Substitutions in a nanobody designed against a bacterial porin

The target is a porin from Betaproteobacteria, one of the proteins that form channels in the bacterial outer membrane. The modelled binding site consists mostly of loops, with a short helical stretch.

Target sequence: MKKTLLATALALCATSTAYAADPEPDFTFTGNAGLFSDYRFRGFSQTNLKPAMQGGFDFAHKSGFYLGNWNSNVASELFSGGNLEMDFYGGYKFKYEDFAFDVGGLYYYYPGSKLNGSTIDNFELYGAVGWGPFTLKYSHGMTDFFGAPNSKNNYYLDLGAAFDLGDGWGANAHVGYQKLKNDATGLDHYVDYKAGVTKDLNGWILGLSLVTTSKKDWVITNKGKNAGRFGAVLGLSKAF

The starting binder is a nanobody of 112 residues: EVQLVESGGGLVQAGGSLRLSCVASGISLKYSIVAWYRQPPGNERDWVATIHKDDTKYADSVKGRFTVSRDNAKNTLYLQMNSLEPEDTATYYCWDFLHRIWGQGTLVTVSS

Backbone model:
Amino acid sequence: MKKTLLATALALCATSTAYAADPEPDFTFTGNAGLFSDYRFRGFSQTNLKPAMQGGFDFAHKSGFYLGNWNSNVASELFSGGNLEMDFYGGYKFKYEDFAFDVGGLYYYYPGSKLNGSTIDNFELYGAVGWGPFTLKYSHGMTDFFGAPNSKNNYYLDLGAAFDLGDGWGANAHVGYQKLKNDATGLDHYVDYKAGVTKDLNGWILGLSLVTTSKKDWVITNKGKNAGRFGAVLGLSKAF
Amino acid sequence: EVQLVESGGGLVQAGGSLRLSCVASGISLKYSIVAWYRQPPGNERDWVATIHKDDTKYADSVKGRFTVSRDNAKNTLYLQMNSLEPEDTATYYCWDFLHRIWGQGTLVTVSS
């Protein structure tokens, strides 16, 4: 049995150990890239209902420790003049019986978005449990919610499912609940919904998703469009 | 270019009045949740007032003295401040909750 070198993972949150005698590599470094007709974050368009180029990098150690980066363009009018979201995350994955667990942190960085000494950067700690096709993930806001004053301890609860339908087809769905903790606005929460299908075309993933929110008209673009409206997202992506 | 620009700050005696303006460019305030915050010298930013459509909310310290309003034709948020007190001295900022943008601030100094 190989022992996972959890000590290197402990720079963030580590408590575990590692292994021996196996051809499997101690770590992997992978990438991904894709084009999407719209970037929906928890149901809301981050790109004014316009296309996004997305992608990132993932480091994974056999211990379950991981670090990653994910990126997308965003609309500057929604992000204090910034036009790029850079996410940095890391954590520890482990299994117990039929359950897969993931605990970690996620930092959202918006270069060029800082105005007047304030930030819209965001930091969450999360925990997730997977069982069969289902995942339940809880994310806790350790900072104000993307710069909104006095909104710490916001949270997001995500129930998702993914199904392998065979012959390269997949289906997925998710429902999310965002608690905002913003007394100044009276804005308490919203729910988002997504359902989609995918086709694996020799490593290229073609996807179509339907997305909506319970608050379709809360975010209005500068052209009068509802960022949370019902919509379809077409995507083409590949892992490397 | 997307920005919020505050104006109307200045020096005023206690008991006086000022009207602050916040003009938006590149975004529309009509459908947004927009607010005034203030930062007293050496302190954190404090919430002052919020407007969303026709609904207004105020911090307890300013109720009855301050009025927030919005002119959609001019894409401008206002703060009418009456019966000013020395503790109202601060840099006043406008904030748009939906577009995640601050203005640059306008300084209000209330003298005794």

All structures here are predictions, and every change in binding is computed from them rather than measured. Residues are numbered sequentially along each chain, not by an antibody scheme. Each round alters the parent sequence, meaning the best design so far, and is compared with it.

Round 1 makes the substitution I27R in the binder's CDR1, and predicted binding is much weaker. Ile27 rests against target Glu77, whereas the arginine only grazes target Asn222. Binder Val2 also loses Glu77, while binder Ile33 and Phe97 lose target Thr185 and Asn182, respectively. A positive charge near a glutamate might seem attractive, but no salt bridge appears, and the existing packing is probably worth more.

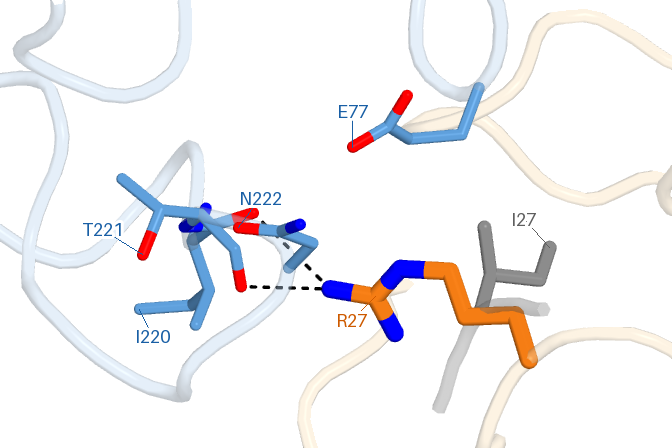
I27R near target Glu77 and Asn222, with the old side chain in gray, the new one in orange and target residues in blue. Only one of the repeated predictions is pictured each time, with dashes for its possible hydrogen bonds; the discussion ignores those that don't recur across predictions.

Round 2 tries V34I, also in CDR1, and the design ranks about the same. Neither side chain makes a steady contact with the target, which may be why an extra carbon matters little, although binder Trp95 loses touch with target Ala148. The substitution is not kept.

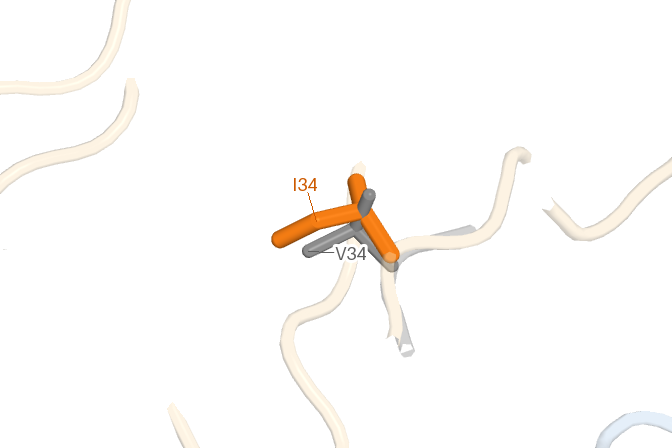
V34I, with no target residue close enough to be drawn.

Round 3 introduces I101S in CDR3, which is computed to be strongly unfavorable. Ile101 makes a hydrophobic contact with target Leu115 that the small, polar serine does not replace. Binder Val2, Trp95 and Phe97 lose target Glu77, Gly147 and Ala148, respectively. New framework contacts with target Asn150, Asp183 and Ala184 apparently cannot compensate, and Ile101 stays.

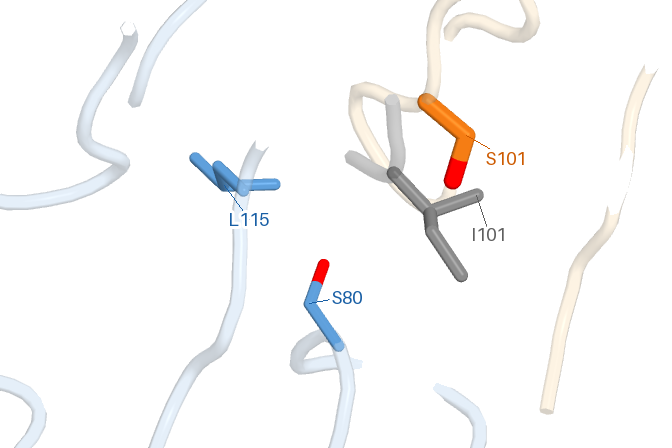
I101S beside target Ser80 and Leu115.

In round 4, the CDR3 substitution R100I ranks far lower. Arg100 lies against target Phe79, Ile120 and Phe146 and donates a hydrogen bond to the backbone of target Leu78. Of these partners, isoleucine keeps only Ile120, though its backbone bonds to target Ser80. This part of the target seems to suit a long side chain with a nonpolar stem and a donor at its tip. The parent sequence is unchanged.

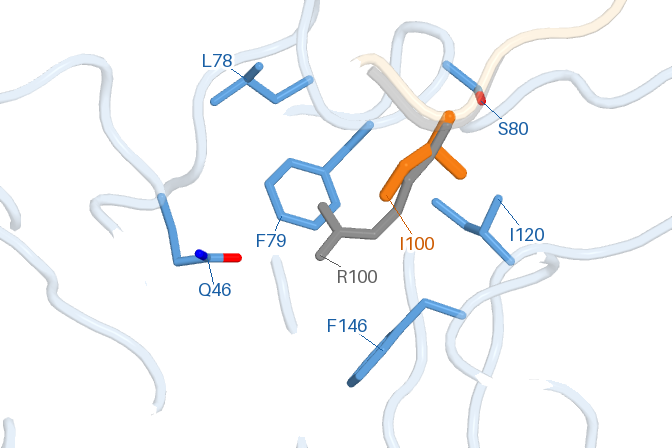
R100I among target Leu78, Phe79, Ser80, Ile120 and Phe146.

Round 5 pairs CDR1 and CDR2 substitutions in I27L+H52W, and predicted affinity is lower. Where His52 only brushes target Trp218, the larger tryptophan settles against both Trp218 and its neighbor Asp217. Leu27, however, loses target Glu77, and the backbone of binder Gly103 loses its hydrogen bond to target Asn116. The loss of Glu77 echoes round 1, but the effects of the two substitutions cannot be separated. Neither is kept.

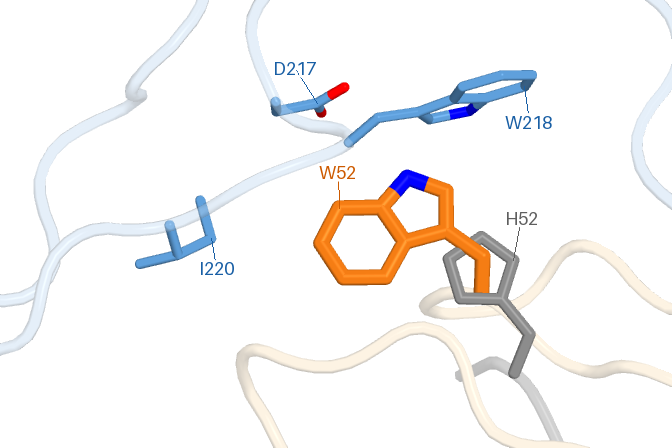
H52W beside target Asp217, Trp218 and Ile220.

Round 6 tests T50I+L98R, in CDR2 and CDR3, and the pair ranks worse. The hydroxyl of Thr50 bonds to the backbone of target Ala184; isoleucine has no such group and instead leans on target Thr185. Arg98 trades leucine's faint contacts with target Leu78 and Val219 for a firmer one with Ile220. Binder Ile33 and Phe97 lose packing as well. The missing hydrogen bond, the longer side chain at 98 or both could be responsible, and the pair is dropped.

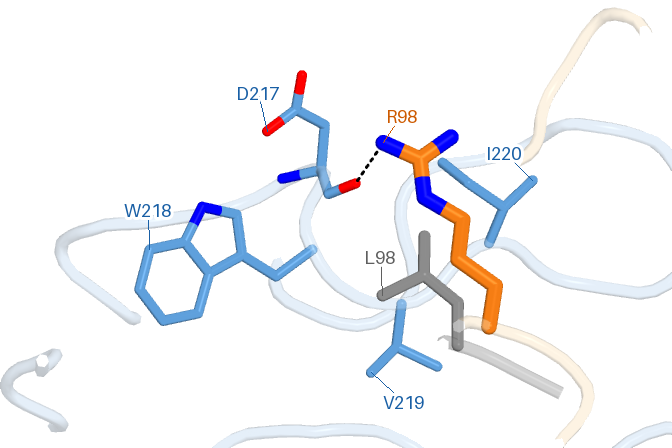
L98R near target Asp217, Trp218, Val219 and Ile220.

Round 7 combines H52V+L98T, and predicted binding is stronger. Val52 gives up histidine's light touch on target Trp218 and has no steady partner, while Thr98 only skims target Leu78, Val219 and Ile220. Elsewhere, binder Lys53 gains contact with target Asp217, and binder Ile33 loses target Thr185. Smaller side chains may let neighboring residues settle better, but the direct contacts do not explain the gain, and neither substitution can be credited alone. This design becomes the parent sequence.

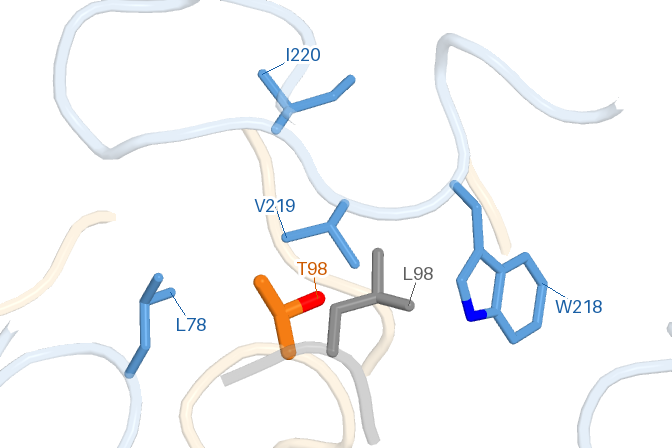
L98T near target Leu78, Trp218, Val219 and Ile220.

Round 8 adds F97N+R100Y in CDR3, and the result ranks far worse. In the parent sequence, Phe97 sits against target Ala148 and Thr185, while Arg100 engages target Leu78, Phe79, Ser80, Ile120 and Phe146. The variant cannot be placed reliably on the target, so its contacts are unknown. Removing one aromatic ring while putting another in place of a flexible side chain plausibly spoils the fit of the loop. Both substitutions are discarded.

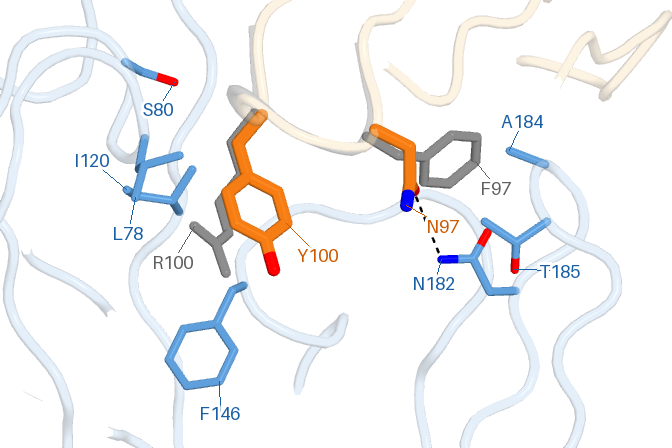
F97N+R100Y with target Leu78, Ile120, Phe146, Asn182 and Thr185.

In round 9, R100K is computed to be favorable. Lysine preserves arginine's pattern: a hydrogen bond to the backbone of target Leu78, packing against target Phe79, Ile120 and Phe146, and a bond from its own backbone to target Ser80. Unlike isoleucine or tyrosine, it shares arginine's flexible stem and positive tip, which probably explains why it fits. The unchanged contacts do not show why it does better. R100K joins H52V+L98T in the parent sequence.

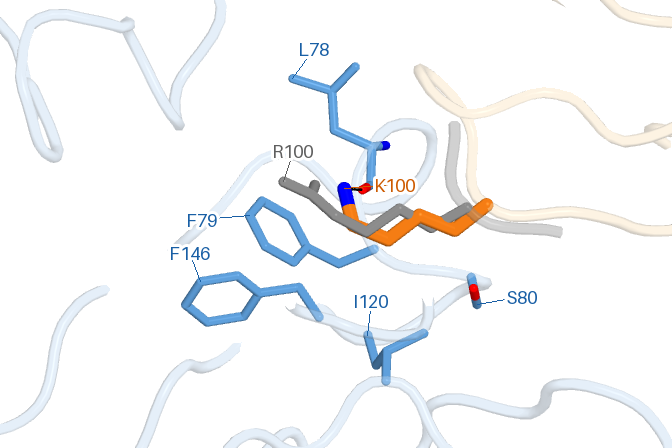
R100K among target Leu78, Phe79, Ser80, Ile120 and Phe146.

Round 10 makes W95M in CDR3, and predicted affinity is lower. Trp95 spreads across target Leu115, Gly147, Ala148 and Pro149, whereas methionine makes only glancing contact with Leu115 and Gly147. Binder Tyr37 also loses its hydrogen bond to the backbone of target Pro149. A broad, flat ring likely covers this run of small residues better than a narrow chain can, and Trp95 is retained.

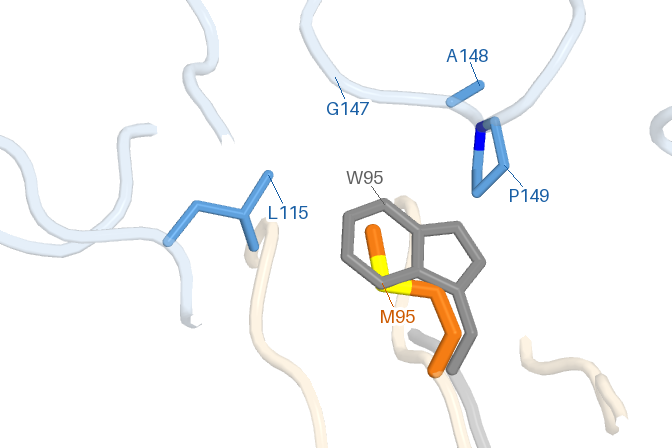
W95M beside target Leu115, Gly147, Ala148 and Pro149.

With W95N+F97Y in round 11, the design ranks far lower. Asn95 holds none of tryptophan's contacts. Tyr97 keeps target Ala148 and Leu187 but loses Thr185, and the bond from binder Tyr37 to target Pro149 disappears again, although binder Val52 now meets target Trp218. Given round 10, losing the tryptophan probably contributes, but the tyrosine may also carry a cost. The parent sequence stands.

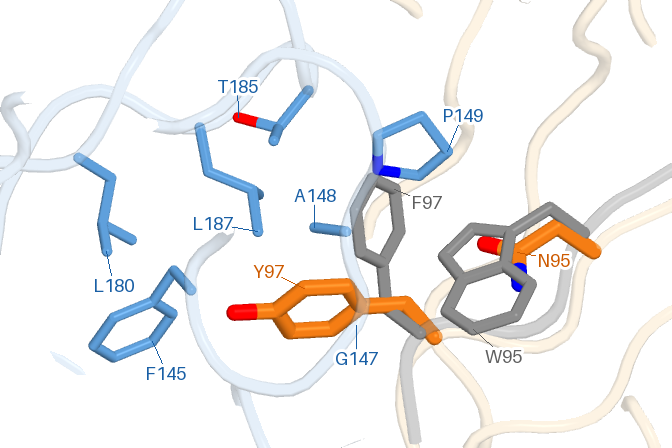
W95N+F97Y near target Gly147, Ala148, Pro149, Thr185 and Leu187.

Round 12 tries K57F+F97Y, and predicted binding is much weaker. In CDR2, Lys57 lies against target Gly186, which phenylalanine scarcely reaches. Tyr97 retains target Ala148, Thr185 and Leu187 and adds a hydrogen bond to the Thr185 backbone. Meanwhile, target Pro149 loses both its bond with binder Tyr37 and its packing with binder Trp95. A new hydrogen bond can thus accompany a poorer predicted interface, though which substitution is responsible remains unclear. Neither is carried forward.

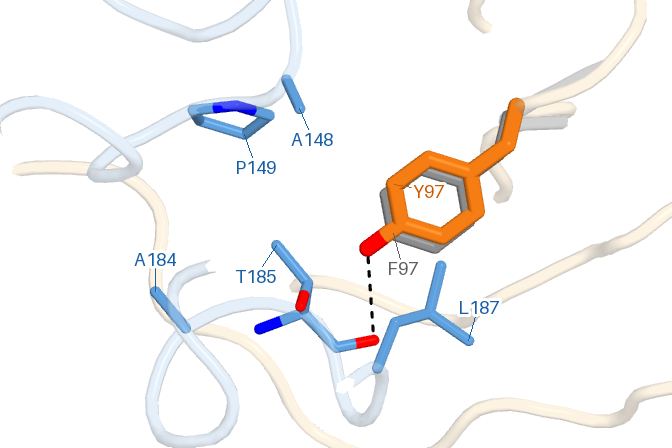
F97Y near target Ala148, Pro149, Ala184, Thr185 and Leu187.

Round 13 introduces T98Y, which is computed to be unfavorable. Threonine touches the target only lightly, while tyrosine presses against target Leu78, Val219 and Ala227 and bonds to the backbone of target Ser45. Binder Val52 and His99 gain contacts too. However, binder Tyr31 loses target Gly224, binder Lys57 loses target Gly186, and binder Tyr37 loses its bond to target Pro149. The bulky ring may shift the binder, improving the local fit at the expense of the rest. Thr98 stays.

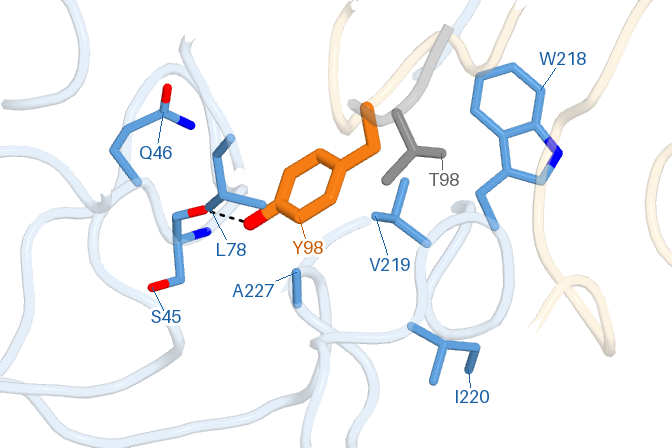
T98Y among target Ser45, Leu78, Val219 and Ala227.

Round 14 tests I33V+H99R, in CDR1 and CDR3, and predicted affinity is essentially unchanged. Valine keeps isoleucine's contacts with target Leu187 and Trp218. Arg99 exchanges histidine's packing against target Glu77 for hydrogen bonds to target Asn222 and the Ile220 backbone. Binder Tyr31 and Thr98 gain packing, but binder Tyr37 loses its bond to target Pro149 and binder Lys57 parts from target Gly186. Gains and losses appear to cancel, and the parent sequence is retained.

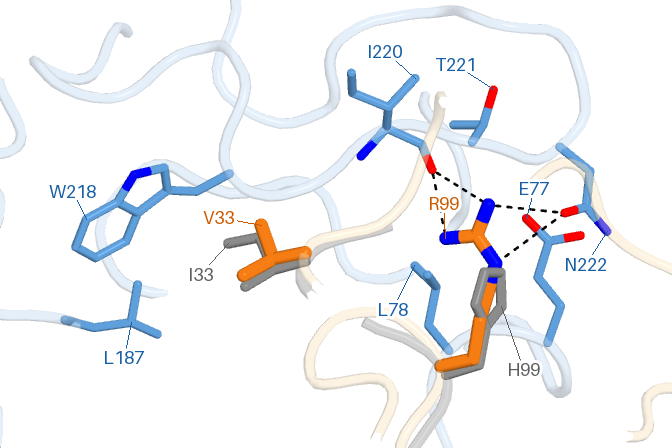
I33V+H99R with target Glu77, Leu187, Trp218, Ile220 and Asn222.

The best design carries H52V+L98T+R100K. It ranks far higher than the starting nanobody, and its interface is predicted with confidence.

Final sequence: EVQLVESGGGLVQAGGSLRLSCVASGISLKYSIVAWYRQPPGNERDWVATIVKDDTKYADSVKGRFTVSRDNAKNTLYLQMNSLEPEDTATYYCWDFTHKIWGQGTLVTVSS

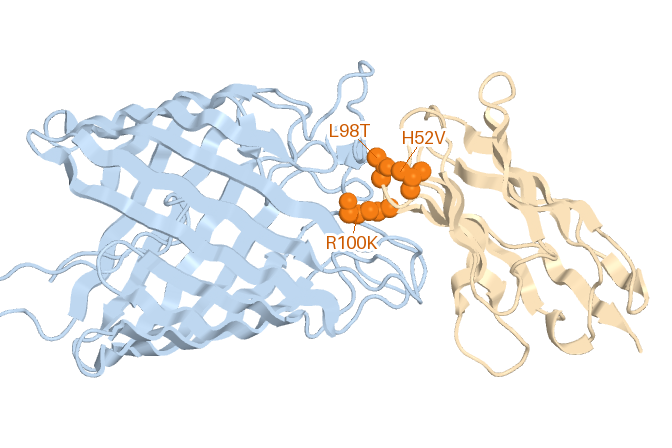
The whole final complex, with the target in pale blue, the binder in pale orange and the side chains of H52V+L98T+R100K as orange spheres.

Against this porin, the predictions favor a binder anchored by CDR3. Binder position 100 prefers a long, flexible, positively charged side chain, best of those tried a lysine, that lies along target Phe79, Ile120 and Phe146 and bonds to the Leu78 backbone. Position 95 prefers tryptophan's broad ring over target Leu115 and Gly147 to Pro149. Phenylalanine is the safest choice at 97, although it is only ever replaced alongside another residue. Isoleucine is worth keeping at binder positions 27 and 101, judging from the starting design, even though neither makes a steady contact in the final model.

Around this core, the binder's framework residues Tyr37, Trp47 and Trp102 supply aromatic surface, Thr50 bonds to the backbone of target Thr185, Lys53 forms a salt bridge with target Asp217, and Lys57 rests against target Gly186. Small side chains at binder positions 52 and 98 are favored as a pair. The predictions argue against bulk at 98, against smaller side chains at 95 and 101, against a short hydrophobic one at 100, and against gaining local contacts at the price of the binder's hold on the target loop around Pro149.